Interviewer: Which surface of the target does the binder cover? The target is an MPN domain-containing protein from Methanocalculus sp. MSAO_Arc2, and the starting design is an 81-residue minibinder.

Target sequence: MTGFFMMVCDGGNPPARLEHHLRITNPDDAIGILKEWYRDKPQEAVCTITLDGAHQVIAIRLVTIGLVNQSQIHPREIFRGAVADNACSVMIAHNHPSGNLAPSSDDIAVAKKLQEAGEILGIRLLDSLIISGDDFKSMHGEGYF

Starting binder: MRFPKLVLEEGENKEIILRVERVKEDEDSGEYRLRYVAIIKRPNSRQVVEADTLEDYIEKAKVKLGLDVSPFRGFFEAAVQ

Folding the sequences together gives this model.
């Protein structure tokens, strides 16, 4: 019975009005939205993307430039908005102004910490993206966490 | 019906919200138009700009709020497609 309710509640086709909303089902969708903002950004900046149960974007939050050190990112900074949004999941992204997409050890440690916090909060961390120009690296897709 | 929003958090106690909303144009036909909204919230004040087109929105946000929203053109275009 539980599985049947989940299938029915999962619904099929959304109403026509939902066709005008933003959905992210893969990293390329997120990059398409974010790359213009990150173009020419001289400092690292972090954003969060909160998603509902249908992977529809609830909000994108841009963290203040110059305040972010990857080793100093705390889960409360990432999940405050996600809790306020009643999000089902969250993605994060940051840029490397140098153009180097390789994640640092701090980037990896932060992603793992955020994944653990997301599991506790019931708001899954779907991915952490590193962006440079038109290029990106999916840390989850590459197996870093 | 929800459109996604952008939230720019700056300093302590300043929040900038950029969003688009659907406004019913004609009750009988059910037709809608889009309205773009920018809000700057501070502890003791709030500034709001509204525009019916993306071009007008960019101009008004710049003139009235000192805010360059043009980098987010792609976000708005994708959100309303």
């Amino acid at each position: 019975m539980t599985g049947f309710f989940m299938m029915v509640c999962d619904g099929g086709n959304p109403p026509a009005r939902l066709e005008h909303h933003l959905r992210i089902t893969n990293p390329d969708d997120a990059i398409g939205i974010l790359k213009e903002w990150y173009r020419d950004k001289p400092q690292e900046a972090v954003c969060t993307i909160t998603l509902d149960g249908a992977h529809q974007v609830i909000a994108i939050r841009l963290v203040t430039i110059g305040l972010v050190n990857q080793s100093q990112i705390h889960p409360r900074e990432i999940f405050r908005g996600a809790v306020a949004d009643n999000a089902c999941s969250v993605m994060i992204a940051h840029n490397h102004p140098s153009g180097n997409l390789a994640p640092s050890s701090d980037d990896i440690a932060v992603a793992k910490k955020l994944q653990e916090a997301g599991e506790i909060l019931g708001i899954r961390l779907l991915d952490s993206l590193i962006i440079s120009g038109d290029d990106f690296k999916s840390m989850h897709g590459e197996g870093y966490f | 019906m929800r459109f996604p929003k952008l939230v720019l958090e700056e300093g302590e106690n300043k929040e900038i919200i950029l969003r688009v909303e659907r406004v019913k144009e004609d009750e009988d036909s059910g037709e809608y138009r889009l309205r773009y909204v920018a809000i700057i919230k501070r502890p003791n004040s709030r500034q709001v700009v509204e525009a019916d087109t993306l071009e007008d929105y960019i101009e008004k946000a710049k003139v009235k709020l000192g805010l360059d929203v043009s980098p987010f053109r792609g976000f708005f275009e994708a959100a309303v497609q």

Designer: It covers an exposed strand, target Ile58 to Thr64, along with a nearby helix carrying Ile33 and Trp37 and a loop around Leu22. The binder's first strand pairs with that strand through backbone hydrogen bonds, while its Phe72 and Phe75 rest against the helix. All structures and binding outcomes here are computed predictions, not measurements.

Interviewer: What does V7D do in the binder's first strand?

Designer: Predicted binding is weaker. Binder Val7 makes backbone hydrogen bonds with target Ile60 and Leu62 and lies against Arg61. With aspartate, the binder cannot be placed reliably. A negative charge might seem to suit arginine, but aspartate is a poor strand former and probably unsettles the pairing.

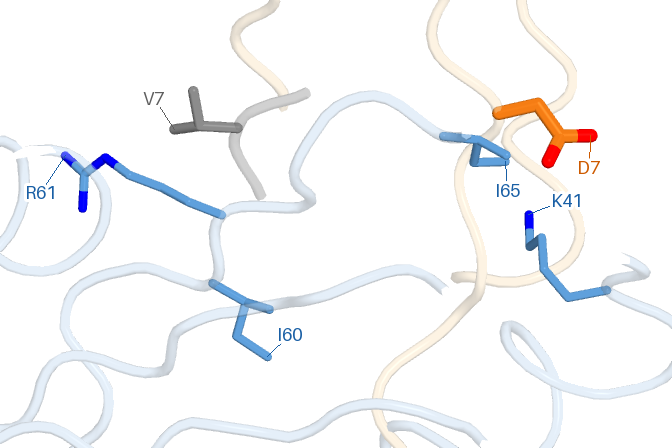
V7D laid onto the earlier pose, with the old side chain gray, the new one orange, and target Lys41, Ile60, Arg61 and Ile65 blue. These views use one predicted model apiece and draw its polar contacts as dashes; the text counts only contacts that most of the models share.

Interviewer: And L6I with Y32E?

Designer: This candidate is predicted to bind better and becomes the incumbent, the design that further changes build on. Binder Leu6 touches target Ile60, whereas Ile6 also reaches Leu62, although binder Glu9 loses a hydrogen bond to target Thr64. Isoleucine's preference for strands may help. Position 32, in the binder's third strand, makes no stable contact either way, but its contribution cannot be separated.

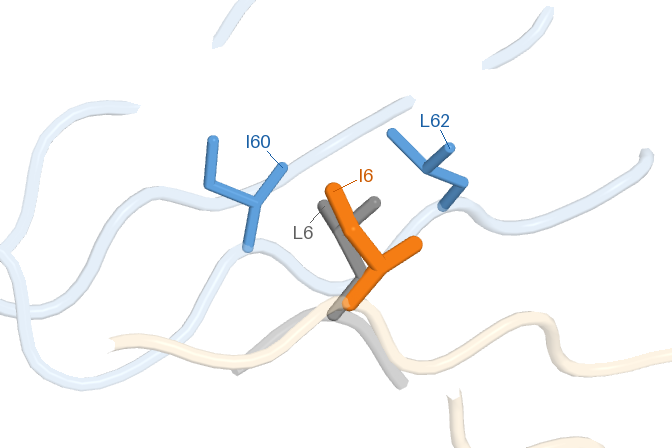
L6I beside target Ile60 and Leu62.

Interviewer: How do P4H and A78M fare?

Designer: Predicted binding is greatly reduced, with no dependable pose. Binder Pro4, in a loop, nestles against target Leu22 and Val57, and Ala78, in the binder's second helix, grazes the same leucine. Larger side chains may crowd this hydrophobic patch, though either change could be responsible.

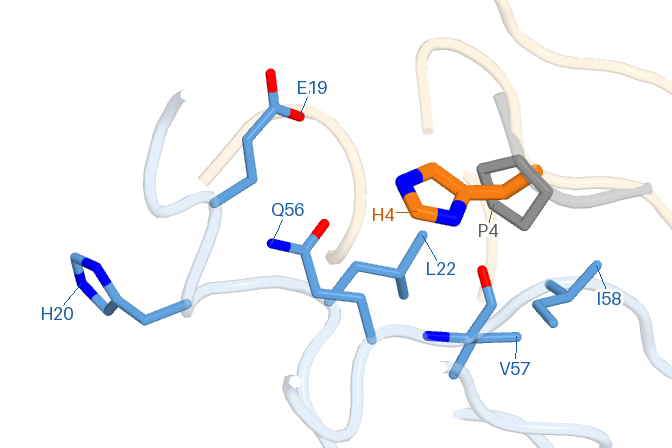
P4H near target Leu22, Val57 and their neighbours.

Interviewer: What about K5L with I6L, both in the first strand?

Designer: The pair underperforms in silico. Binder Leu5 keeps the backbone bonds to target Ile58 and Ile60 and the contact with Ala59, while removing a positive charge near Arg61. Binder Leu6, like Ile6, touches target Ile60 and Leu62 here. The contacts don't explain the decline.

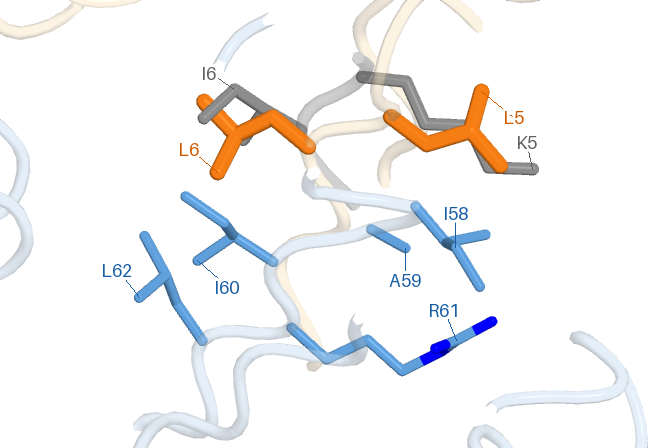
K5L and I6L along target Ile58 to Leu62.

Interviewer: Suppose F3L, L8Q and F75Y come together?

Designer: They are predicted to be very damaging, leaving the binder's placement uncertain. In the incumbent, binder Phe3 brushes target Ile58, Leu8 rests on target Leu62, and Phe75 covers target Leu22 and Ile60. Putting an amide and a hydroxyl against these greasy residues is plausibly costly, but no change is isolated.

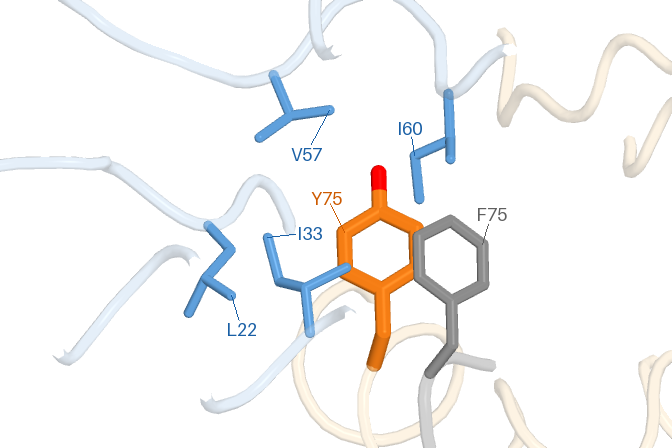
F75Y among target Leu22, Ile33, Val57 and Ile60.

Interviewer: What happens with P71A and A78G?

Designer: The candidate is predicted to bind far worse, and no reliable complex emerges. Binder Pro71, in a loop, ordinarily leans on target Glu36, while Ala78 just reaches target Leu22. Losing the proline ring and putting glycine in a helix both add flexibility, which may loosen this part of the binder.

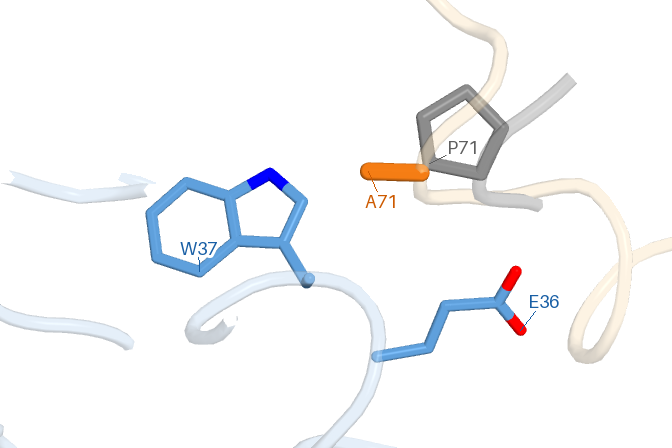
P71A beside target Glu36 and Trp37.

Interviewer: And E10Q with V20P?

Designer: Predicted binding is improved, so both are carried forward. Glu10, in the binder's first strand, has no consistent partner, while the neutral Gln10 settles against target Ile65. An uncharged side chain may suit that hydrophobic neighbour better. Position 20, in the second strand, stays off the interface, though proline could act through the fold.

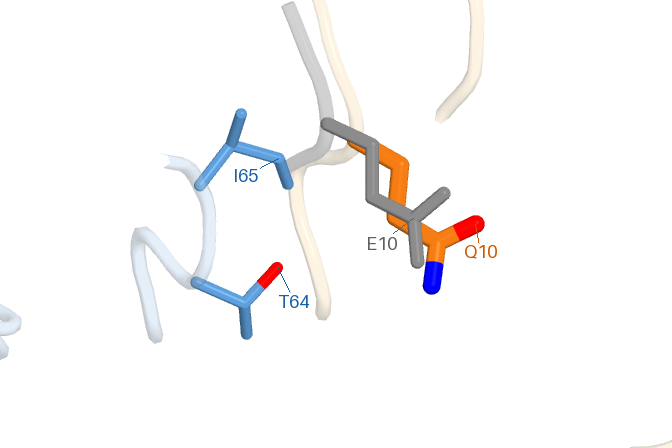
E10Q near target Thr64 and Ile65.

Interviewer: What does Q81H do at the binder's C terminus?

Designer: Predicted binding is essentially unchanged, and the incumbent stays. Binder Gln81 skims target Glu19 and His20, and histidine skims only His20. Such glancing contact probably contributes little.

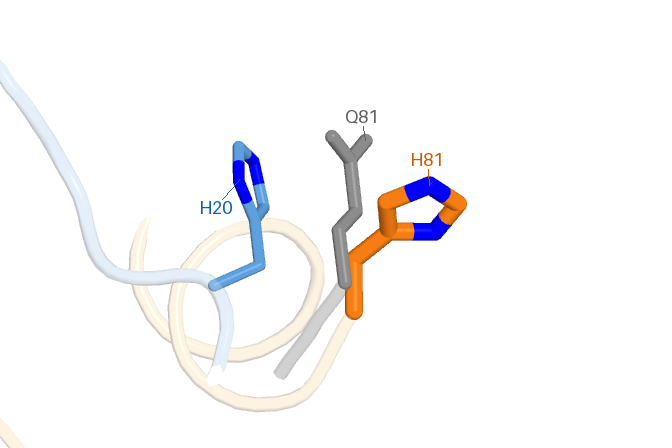
Q81H beside target His20.

Interviewer: How about I6F, P71S and F75K?

Designer: Predicted binding is much weaker, without a trustworthy pose. Binder Ile6 and Phe75 share target Ile60, Phe75 also covers target Leu22, and Pro71 meets target Glu36. Lysine would bring charge into a hydrophobic patch, phenylalanine may crowd the strand, and serine may relax the loop. Any of these could contribute.

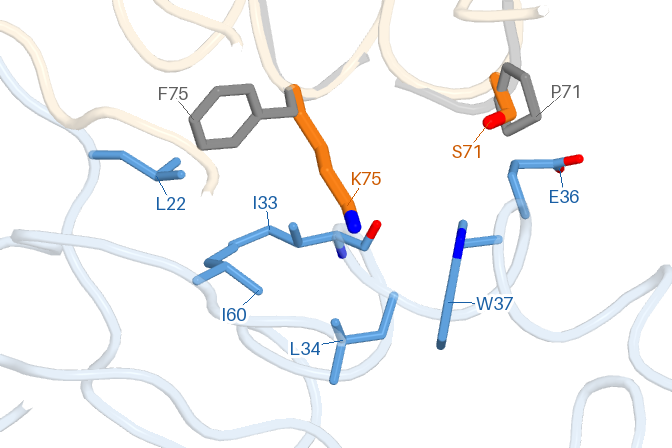
F75K and P71S laid onto the earlier pose, near target Leu22, Ile33, Glu36, Trp37 and Ile60.

Interviewer: What about G74A alone?

Designer: It outperforms the incumbent in silico and is kept. Gly74, in the binder's second helix, has no lasting contact, and alanine only brushes target Gly32. With so little new contact, a likely explanation is that alanine steadies the helix carrying Phe75.

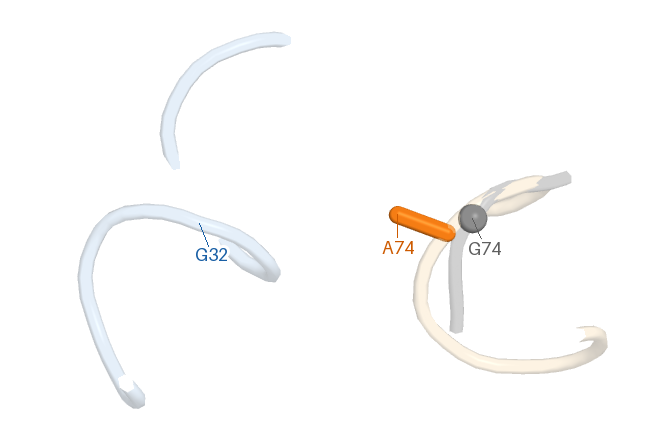
G74A beside target Gly32.

Interviewer: And V7I with V80T?

Designer: They are predicted to be tolerated, with no gain, so the incumbent stands. Binder Ile7 preserves valine's backbone bonds and its contact with target Arg61, and position 80 stays unengaged. Elsewhere, binder Met1 gains target Leu18, Lys5 no longer sits near target Arg61, and Ile6 loses target Ile60. These shifts may offset each other.

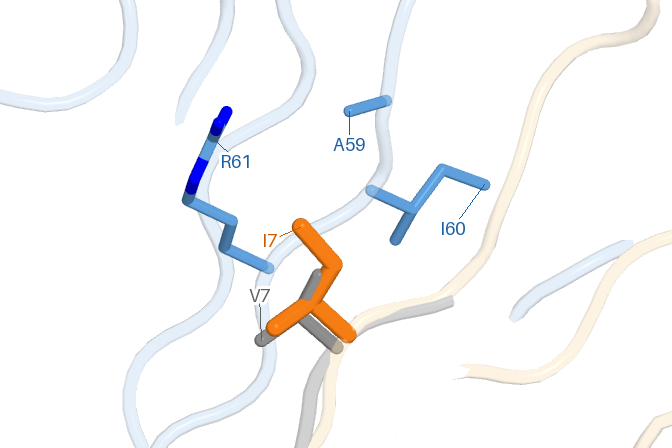
V7I with target Ala59, Ile60 and Arg61.

Interviewer: What comes of R2E, F3Y and Q10F?

Designer: Predicted binding is about the same, and none is kept. The binder's opening loop loses Arg2's salt bridge to target Asp52 and Phe3's light touch on target Ile58. Binder Phe10 lies against target Thor64 and Ile65, where the incumbent's glutamine only grazes Thr64. The trade may be even, or these contacts may matter little.

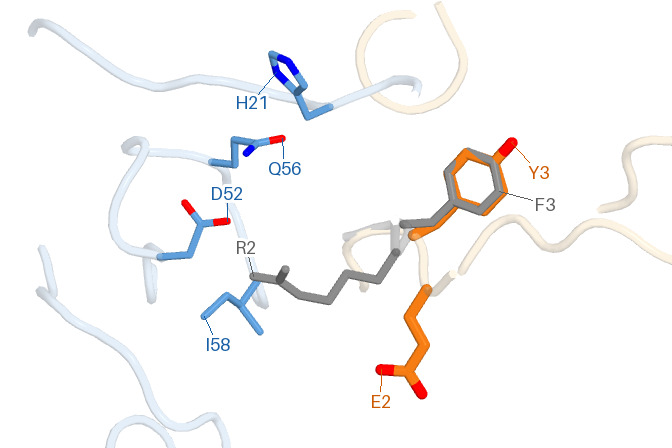
R2E and F3Y near target His21, Asp52, Gln56 and Ile58.

Interviewer: What if V7I comes with Q47E and K64E?

Designer: Predicted binding is stronger, making this the incumbent. Binder Ile7 again keeps valine's contacts. Binder Glu9 gains target Val63 but loses a backbone bond to Thr64, while Lys5 and Ile6 again part from target Arg61 and Ile60, respectively. Binder positions 47 and 64, in the fourth strand and first helix, make no stable contact before or after. Since V7I brings no gain alongside V80T, the added negative charge may matter, but the contacts don't establish that.

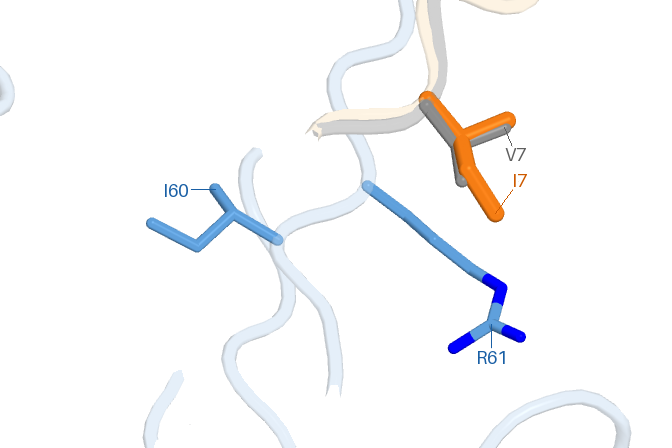
V7I beside target Ile60 and Arg61.

Interviewer: How do M1K, R2Y and F3S fare in the opening loop?

Designer: The candidate is level with the incumbent in silico and is not adopted. Binder Arg2 rests on target Glu19, whereas Tyr2 contacts target His21, Leu22 and Gln56 and hydrogen bonds to the backbone of Leu22 and Val57. Binder position 1 loses a faint touch on target His20, and Ser3 gains one on Ile58. Binder Ile6 and Ala79 also pick up target Ile60 and Leu22, respectively. More contact need not mean stronger predicted binding.

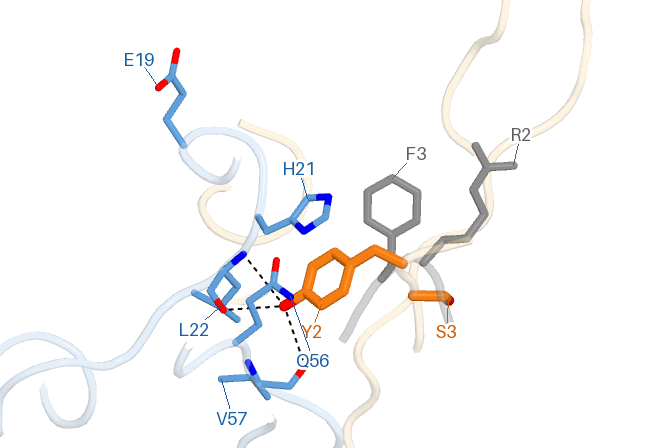
R2Y and F3S near target Glu19, His21, Leu22, Gln56 and Val57.

Interviewer: And E12P with V80T?

Designer: Predicted binding hardly moves, so neither is retained. Binder loop position 12 has no steady partner with either side chain, and Thr80, in the second helix, merely grazes target His20. Both seem peripheral.

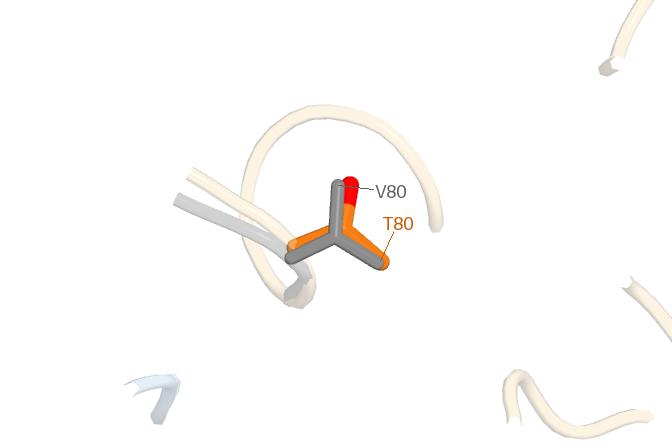
V80T, with no target residue close enough to draw.

Interviewer: What about D28N and V63E?

Designer: This candidate is predicted to bind about as well as the incumbent, which remains. Binder positions 28, in a loop, and 63, in the first helix, make no sustained target contact before or after, which fits the lack of effect.

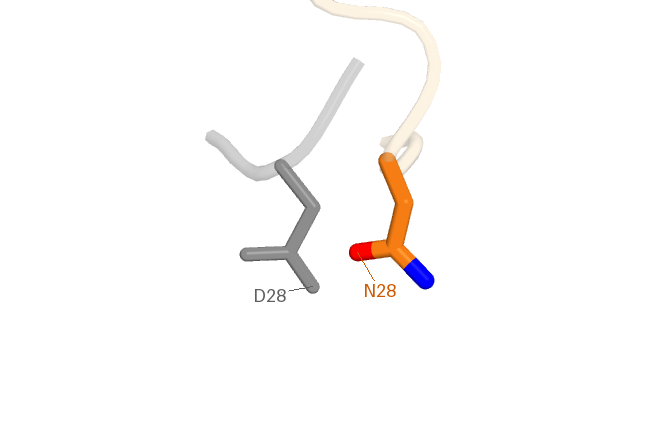
D28N, with the old binder laid onto the new pose and no target residue close enough to draw.

Interviewer: Which design comes out best overall?

Designer: The one carrying L6I, V7I, E10Q, V20P, Y32E, Q47E, K64E and G74A. It is predicted to bind far better than the start, with a confidently modelled interface.

Final binder: MRFPKIILEQGENKEIILRPERVKEDEDSGEERLRYVAIIKRPNSREVVEADTLEDYIEKAKVELGLDVSPFRAFFEAAVQ

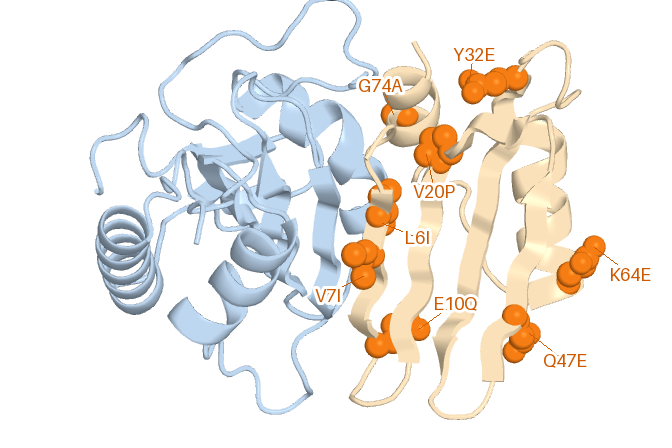
The final complex, with the target pale blue, the binder pale orange, and side chains that differ from the start as orange spheres.

Interviewer: So what does this target want from a binder?

Designer: The predictions favor a strand whose positions 5, 7 and 9 pair with the backbone of target Ile58, Ile60 and Leu62, with valine or isoleucine at 7. Around it they favor hydrophobic cover: binder Pro4 on target Leu22 and Val57, Leu8 on Leu62, Pro71 on Glu36 and Trp37, Phe72 on Trp37 and Leu62, and Phe75 on Leu22, Ile33 and Ile60. Alanine is preferred over glycine at binder position 74, while the chain ends accept variety.

They disfavor aspartate at binder position 7. Judging only from combined changes, they also caution against bulk at 4 and 78, added polarity at 8 and 75, and extra flexibility at 71 and 78.